# Tuning a minibinder against PolC-type DNA polymerase III

Target, from PolC-type DNA polymerase III: MNFVAFDFETANAKRNSACSLALTVVQNNQIVDELYSLINPKTNFDYRNIAIHGIKPQMVADSPDFSELWPHIESFFTPESLVVAHNAPFDCSVLTRTLEKYGIAAPHFNVIDTVKTSKQFYDFQDNKLDTLCQNLDIDLAHHHNALDDSQACAKILLSQLQNFGSDTLKSFIYKYPRKR

Starting minibinder, 63 residues: MKKKYPILFFRMPDSEIRREFLERSYEILDSSESPEEFEEKFEKLVEEYKKYGLKVSRYAVYV

Structure prediction before any mutation:
């Protein structure tokens, strides 16, 4: 199974405020590559967001803005691609709203939401990323770090692939943007 | 001269060593006065971490 897991952190409550991005690239059921970038969100930081992820304005002042990052990663977000996120509606909205800020059209791609798969397969306390990692013995050293979170998301889907099979997982694939 | 964080594609299986490598990469960026200084220091850091299984597939630095 080939896919890319991704995770954003945001500077404030607005979906166009991405301040970090991580990708975990999976080819033939193996993690083969990772990306991490801080992002200058070109907007203010809310103290509550800083408290969660530790990214402060001065850390991103000289970071690329998303229009500078996008050419390096846009090839992962095509109609033939499968992307994976934990609570995918959030990360897909952050992607498209942040692109919209720079006048870049939203890409079309295929999605699996590991919250939705996990609700189907498990009966744990909840479906939060750290709860899933704890119950599946997946190491998550620094929850709310985009890199560690995107890798954990990839490992969750790989565990589900191994335990439940590719045909079952394919039923969770939907096209983004969704039809109106 | 603008400092720009590198866009980094890499693989480091060990999560603790991965975090340490990234922290040191950003420290090098913050302390470097030019892209050339960053590149020299970063390549030395990459060489140091090869013994732990680090692979860097590519990076880009904006100027």
């Amino acid at each position: 199974m080939n896919f890319v897991a991704f995770d954003f952190e945001t500077a404030n409550a607005k979906r166009n405020s991405a301040c970090s991005l991580a990708l975990t690239v999976v080819q033939n059921n193996q993690i083969v590559d990772e990306l991490y970038s801080l992002i200058n969100p070109k907007t203010n930081f809310d103290y509550r967001n800083i408290a969660i992820h530790g990214i402060k304005p001065q850390m991103v002042a000289d970071s690329p803005d998303f229009s500078e990052l996008w050419p390096h990663i846009e090839s992962f977000f095509t109609p033939e691609s499968l992307v994976v996120a934990h609570n995918a509606p959030f990360d897909c909205s952050v992607l498209t709203r942040t692109l919209e800020k720079y006048g870049i059209a939203a890409p079309h791609f295929n999605v699996i939401d590991t919250v939705k798969t996990s609700k189907q397969f498990y009966d744990f306390q909840d479906n939060k990323l750290d709860t899933l990692c704890q119950n599946l013995d997946i190491d998550l050293a620094h929850h709310h770090n985009a890199l560690d979170d995107s890798q954990a998301c990839a490992k969750i889907l790989l565990s589900q692939l191994q335990n439940f099979g590719s045909d079952t997982l394919k039923s969770f694939i939907y096209k983004y943007p969704r039809k109106r | 001269m603008k400092k720009k964080y590198p866009i980094l594609f890499f693989r480091m299986p060990d999560s603790e060593i991965r975090r340490e490598f990234l922290e040191r990469s950003y420290e090098i960026l913050d302390s470097s006065e030019s892209p050339e200084e960053f590149e020299e220091k970063f390549e030395k850091l990459v060489e140091e971490y090869k013994k732990y299984g680090l692979k860097v597939s590519r990076y880009a630095v904006y100027v």

The site centered on a target strand, I31 to Y36, which paired with the binder's first strand. Flanking it were the target's D62 loop and E68–F76 helix, and a patch running from H142 to Q151. All structures and binding outcomes here were computed, and none was measured. Each variant was built on the working design, the best so far, and its changes were discarded unless stated otherwise.

## The paired strands

Grafting Y5V/L8Y/F10N onto the starting design greatly loosened its predicted grip. Binder Y5 had rested on target L38, L8 had grazed the target strand, and the F10 backbone had hydrogen-bonded to target D33 and E34. The variant could not be placed reliably, and no single change could be blamed.

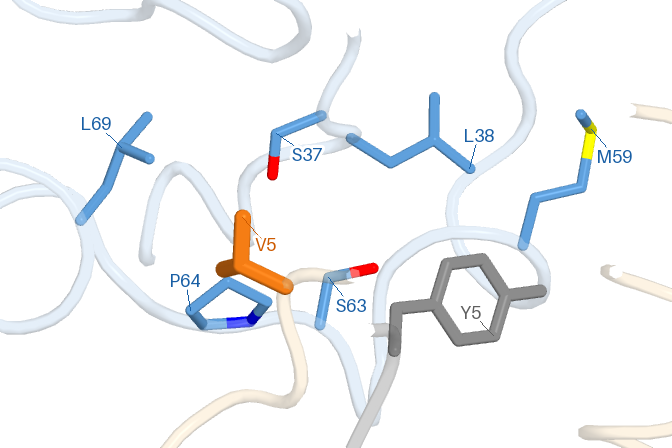
Y5V overlaid on the earlier pose near target L38, M59 and P64, with the old side chain gray, the new one orange and target residues blue. In every panel, a dashed line is a polar contact in that particular model; only those that persist from model to model count as bonds in the text.

In the presence of F10N/R11V/A60S, modelled binding was sharply diminished. Binder R11 had lain against target I31 and formed a salt bridge with E34, which valine cannot do, while binder A60 had only brushed target H72. No dependable complex emerged to separate the effects.

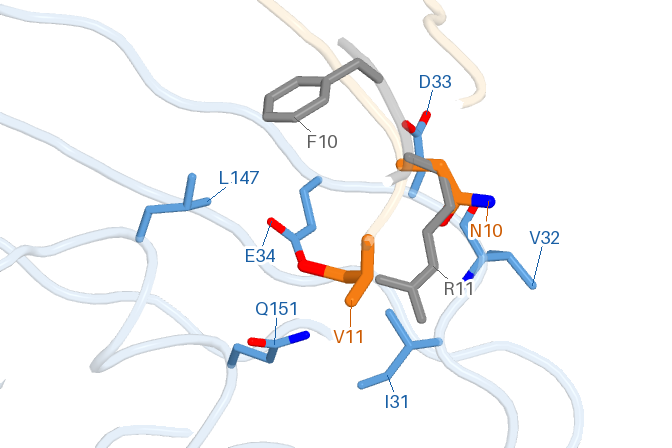
R11V and F10N beside target I31 to E34, L147 and Q151.

For the binder carrying F9R/F10I/Y62R, predicted association was strongly disfavored. Binder F9 had nestled against target D33, L35 and F76, and binder Y62 against target P64, E68 and H72. Charged arginines probably replaced these rings poorly, though the new binding mode was unresolved.

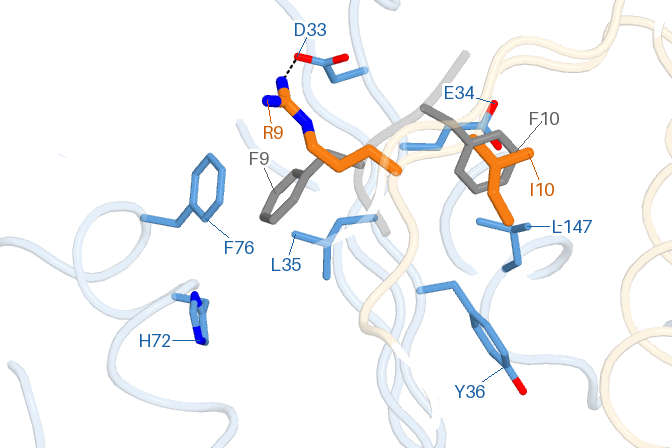
F9R and F10I near target D33, L35 and F76.

When I7K/L8M/Y62R was assessed, the binder was predicted to underperform the working design badly. Besides losing the Y62 ring, it put a charge where I7 had touched target L69 and H72. Either could have contributed, but the complex was too uncertain to tell.

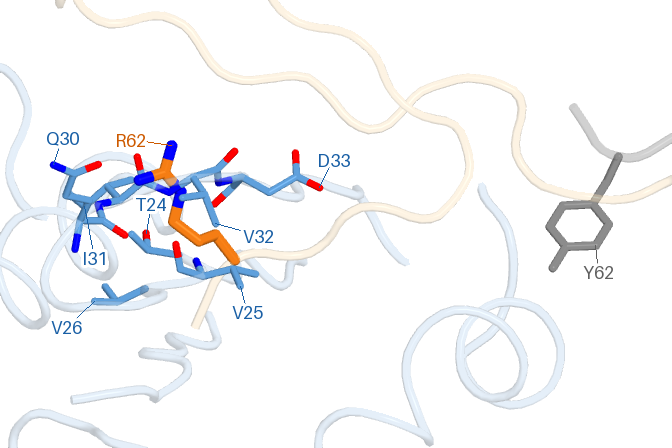
Y62R overlaid on the earlier pose, with target T24 to V26 and Q30 to D33.

With F10R alone, computed affinity fell steeply and no clear pose remained. Binder F10 had bonded to the target through its backbone, so its contacts did not explain the loss. Its ring may have supported the binder's own fold, holding the strand ready to pair.

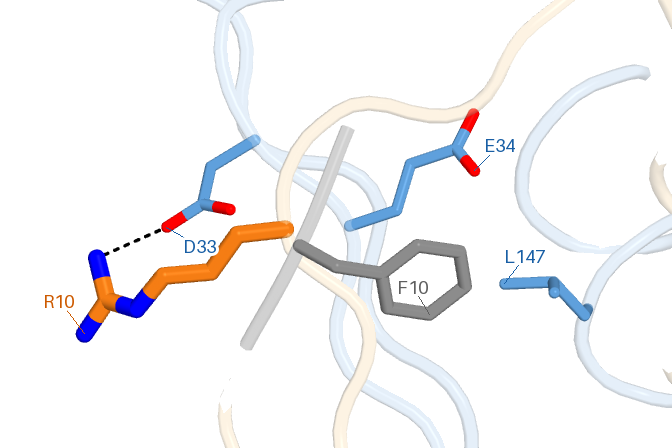
F10R near target D33, E34 and L147.

## The D62 loop and the neighboring strands

The binder with Y5K was predicted to outbind the working design, and replaced it. Lysine kept the contact with target L38, hydrogen-bonded to the backbone of target M59, and engaged target D62 through a salt bridge and a backbone hydrogen bond. Its long stem and positive tip apparently suited a hydrophobic residue lying beside an acid, even though binder D30 now sat near that same acid.

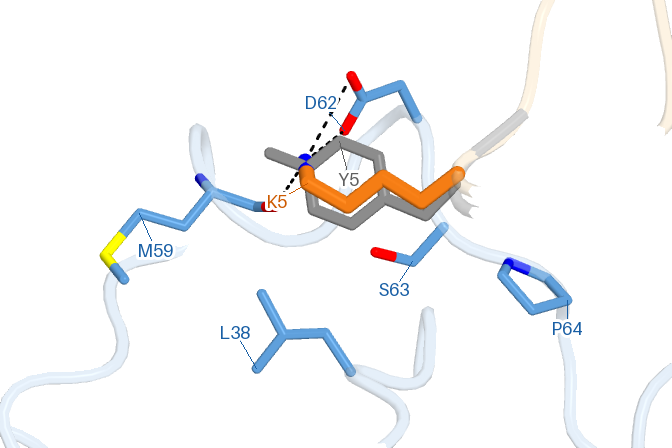
Y5K among target L38, M59 and D62.

Grafting K5I/F10Y/R19K onto the working design loosened its modelled grip. Isoleucine retained the packing on target L38 and the backbone bond to D62, but gave up the salt bridge and the M59 bond. That loss was a plausible cause, since binder Y10 preserved the strand pairing and position 19 had no lasting contact before or after.

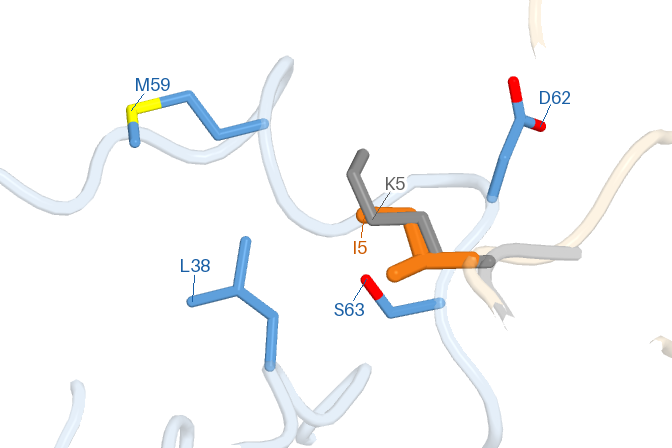
K5I near target L38, M59 and D62.

In the presence of L8V/F10R/M12K, predicted binding was greatly diminished, leaving no trustworthy complex. Binder L8 and M12 had only skimmed the target. F10R, already damaging alone, may have been enough to account for the result.

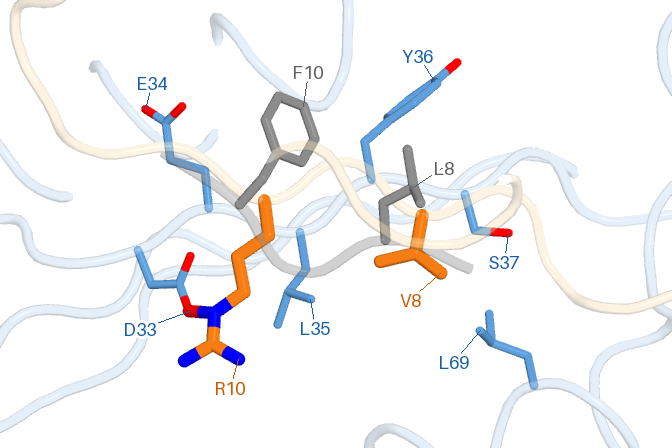
F10R and L8V along target D33 to S37.

For the binder carrying K5E/F10Y/R18M, computed association was heavily disfavored. K5E put a negative charge beside target D62, and R18M removed the charge that had paired with target E34 and D148. Both looked costly on this acidic surface, although the new contacts could not be established.

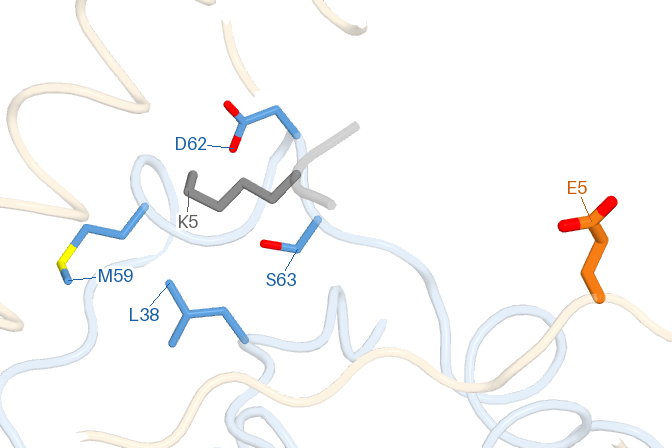
K5E overlaid on the earlier pose near target L38, M59 and D62.

On assessment, K5E/L8F/Y62F was predicted to fall far short of the working design. The charge reversal recurred, and Y62F removed the hydroxyl available to bond with target H72. Repulsion from target D62 was again a suspect, with no reliable structure to confirm it.

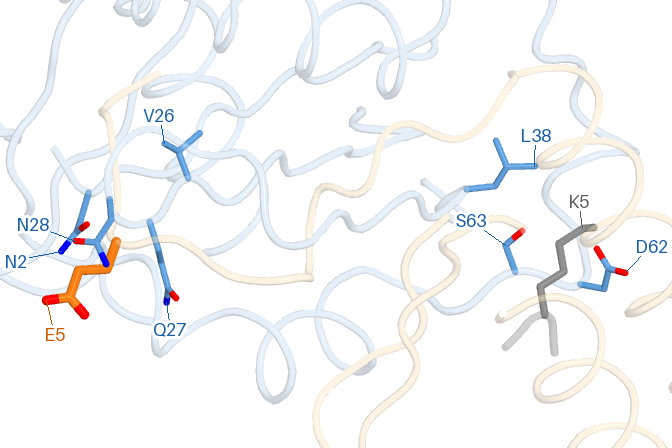
K5E overlaid on the earlier pose, with target residues including L38, D62 and S63.

## The L147 patch and the E68 helix

With M12L/R18K/R19F, predicted affinity rose, and all three changes were kept. Binder R19 had lacked a stable partner in the working design, whereas F19 settled against target H142, N145, L147 and D148. Binder K18 kept the salt bridge to target E34, lost the one to D148 and bonded to Q151, while binder S15 picked up target D148. Position 12 stayed peripheral. The new aromatic packing was the likeliest benefit, but it was never tested alone.

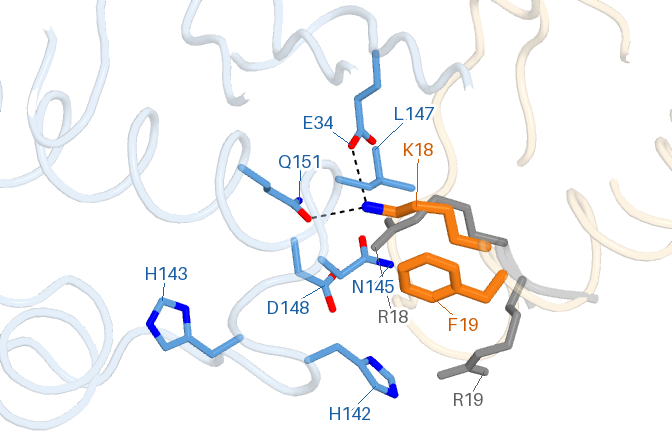
R18K and R19F with target E34, H142, L147, D148 and Q151.

The binder with P13E/P35K/Y62F outbound the working design in the prediction and took its place. Binder Y62 had by then held only a hydrogen bond to target H72, and F62 instead lay against target P64 and E68. Packing may have been worth more than that bond, though the proline replacements, both out of contact, could have acted through the fold.

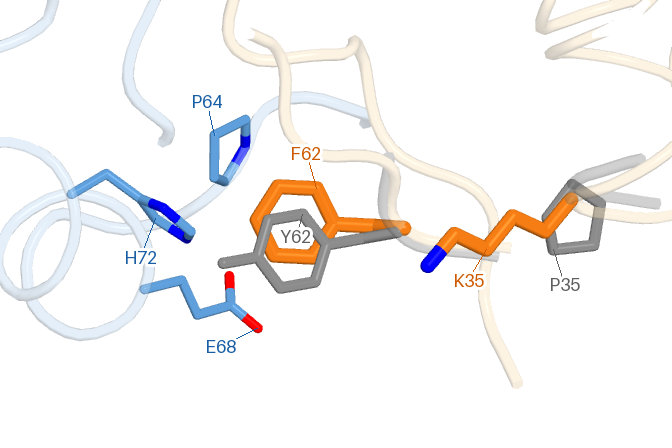
Y62F and P35K, with target P64, E68 and H72.

## The rim and the F76 patch

Grafting P6L/E33K/E39D onto the working design greatly loosened its computed grip. None of these positions held the target, but the binder's N-terminal contacts shifted. K4 lost its packing on target D62, S63 and E68, binder K5 moved against target P64 and E68, and binder K3 approached the like-charged target K42.

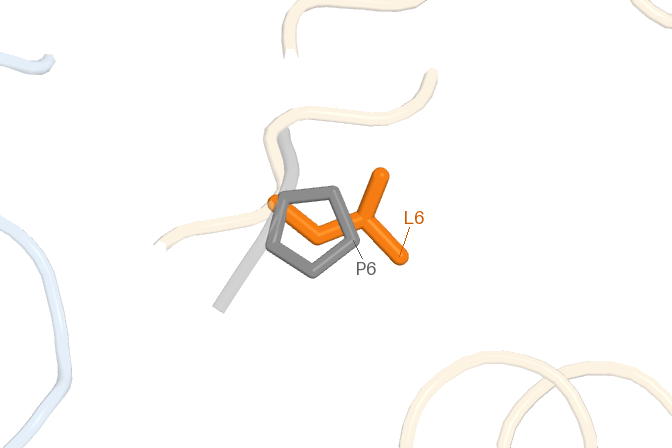
P6L, with no target residue near enough to draw.

In the presence of E23K, predicted binding appeared essentially unaffected, and the change was not kept. Neither side chain engaged the target, which probably explained why a charge reversal was tolerated.

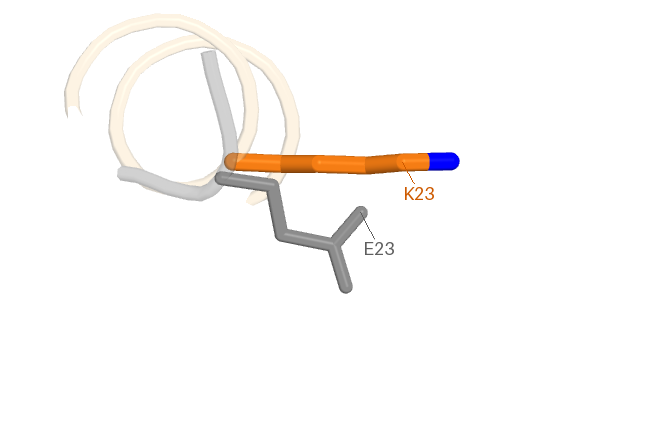
E23K, with no target residue within drawing range.

For the binder carrying P6L alone, modelled association was strongly disfavored. Leucine merely grazed target S37, yet binder K4 again lost its packing, while K5 gained a salt bridge to target E68. Proline restricts the backbone, so removing it may have let the neighboring lysines rearrange, at a cost in this sequence.

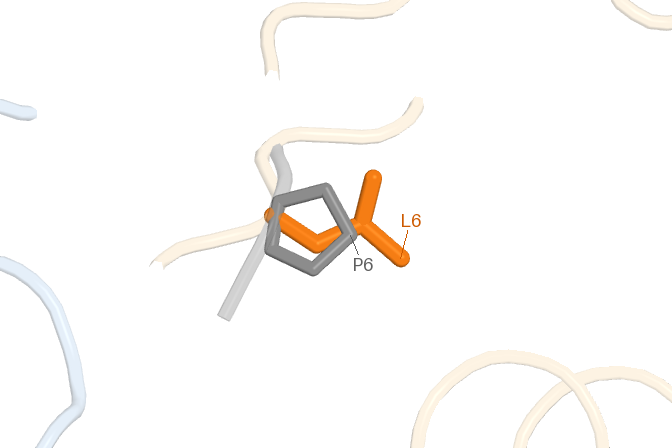
P6L, shown without target residues because none lay close enough.

When K4H/F9Y/S15H was assessed, the binder was predicted to underperform the working design. Binder H4 lacked the lysine's salt bridge to target E68. Binder Y9 gained a hydrogen bond to the target H72 backbone, but binder R58 lost its own bond there and F62 lost its packing. Binder H15 kept the bond to target D148 and added contact with A141 and H142. The losses seemingly outweighed the gains.

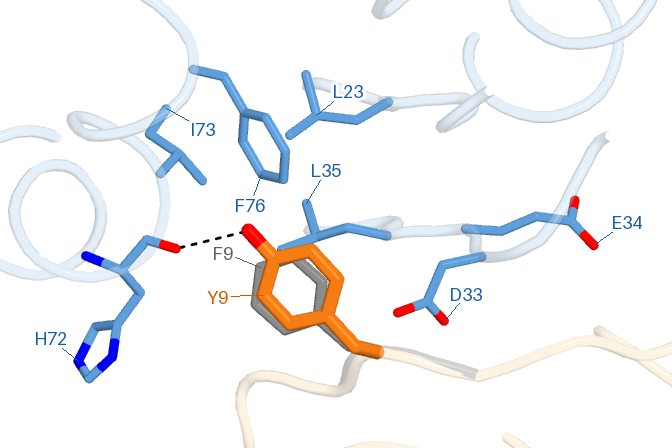
F9Y among target D33, L35, H72 and F76.

With P6L/S34N/V63Q, predicted affinity rose, and the changes were kept. None of the new residues made lasting contact with the target. Binder K4 let go once more, but this time K3 lay against target D62, and binder K5 against target S63 and P64. That arrangement may have compensated, although the contacts did not reveal how S34N, V63Q or both reversed the outcome of P6L alone.

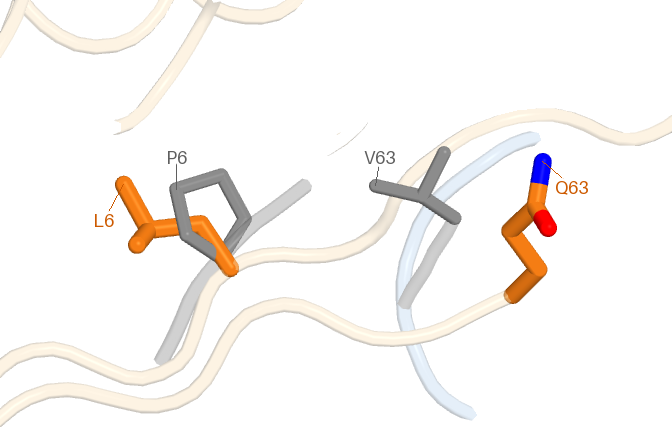
P6L and V63Q, with no target residue close enough to show.

## The whole interface

This last variant was the best overall, with predicted binding far better than at the start. It carried Y5K/P6L/M12L/P13E/R18K/R19F/S34N/P35K/Y62F/V63Q.

Final sequence: MKKKKLILFFRLEDSEIKFEFLERSYEILDSSENKEEFEEKFEKLVEEYKKYGLKVSRYAVFQ

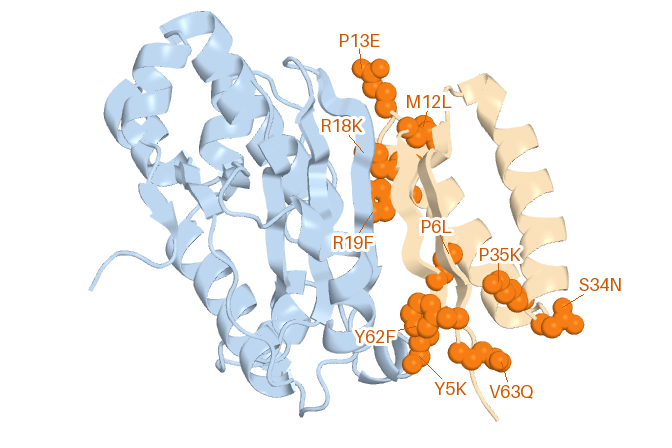
The final complex, with the target pale blue, the binder pale orange and side chains that differ from the start as orange spheres.

The predictions favored a binder strand paired with target D33 and E34, with phenylalanine at position 10 and hydrophobic I7 and F9 facing target H72, L35 and F76. Around this center they favored positive side chains opposite the target's acids: binder K3 at target D62, K5 at target E68, and R11 and K18 at target E34. The best design also placed aromatic F19 on the target's L147 patch and F62 on target P64 and E68, with hydrogen bonds from binder S15, S57 and R58.

The predictions argued against replacing binder F10, and against P6L without S34N/V63Q. Less directly, since these changes came only in combinations, they disfavored an acid at binder position 5, charged residues at 7, 9 or 62, and loss of the positive charge at 11 or 18.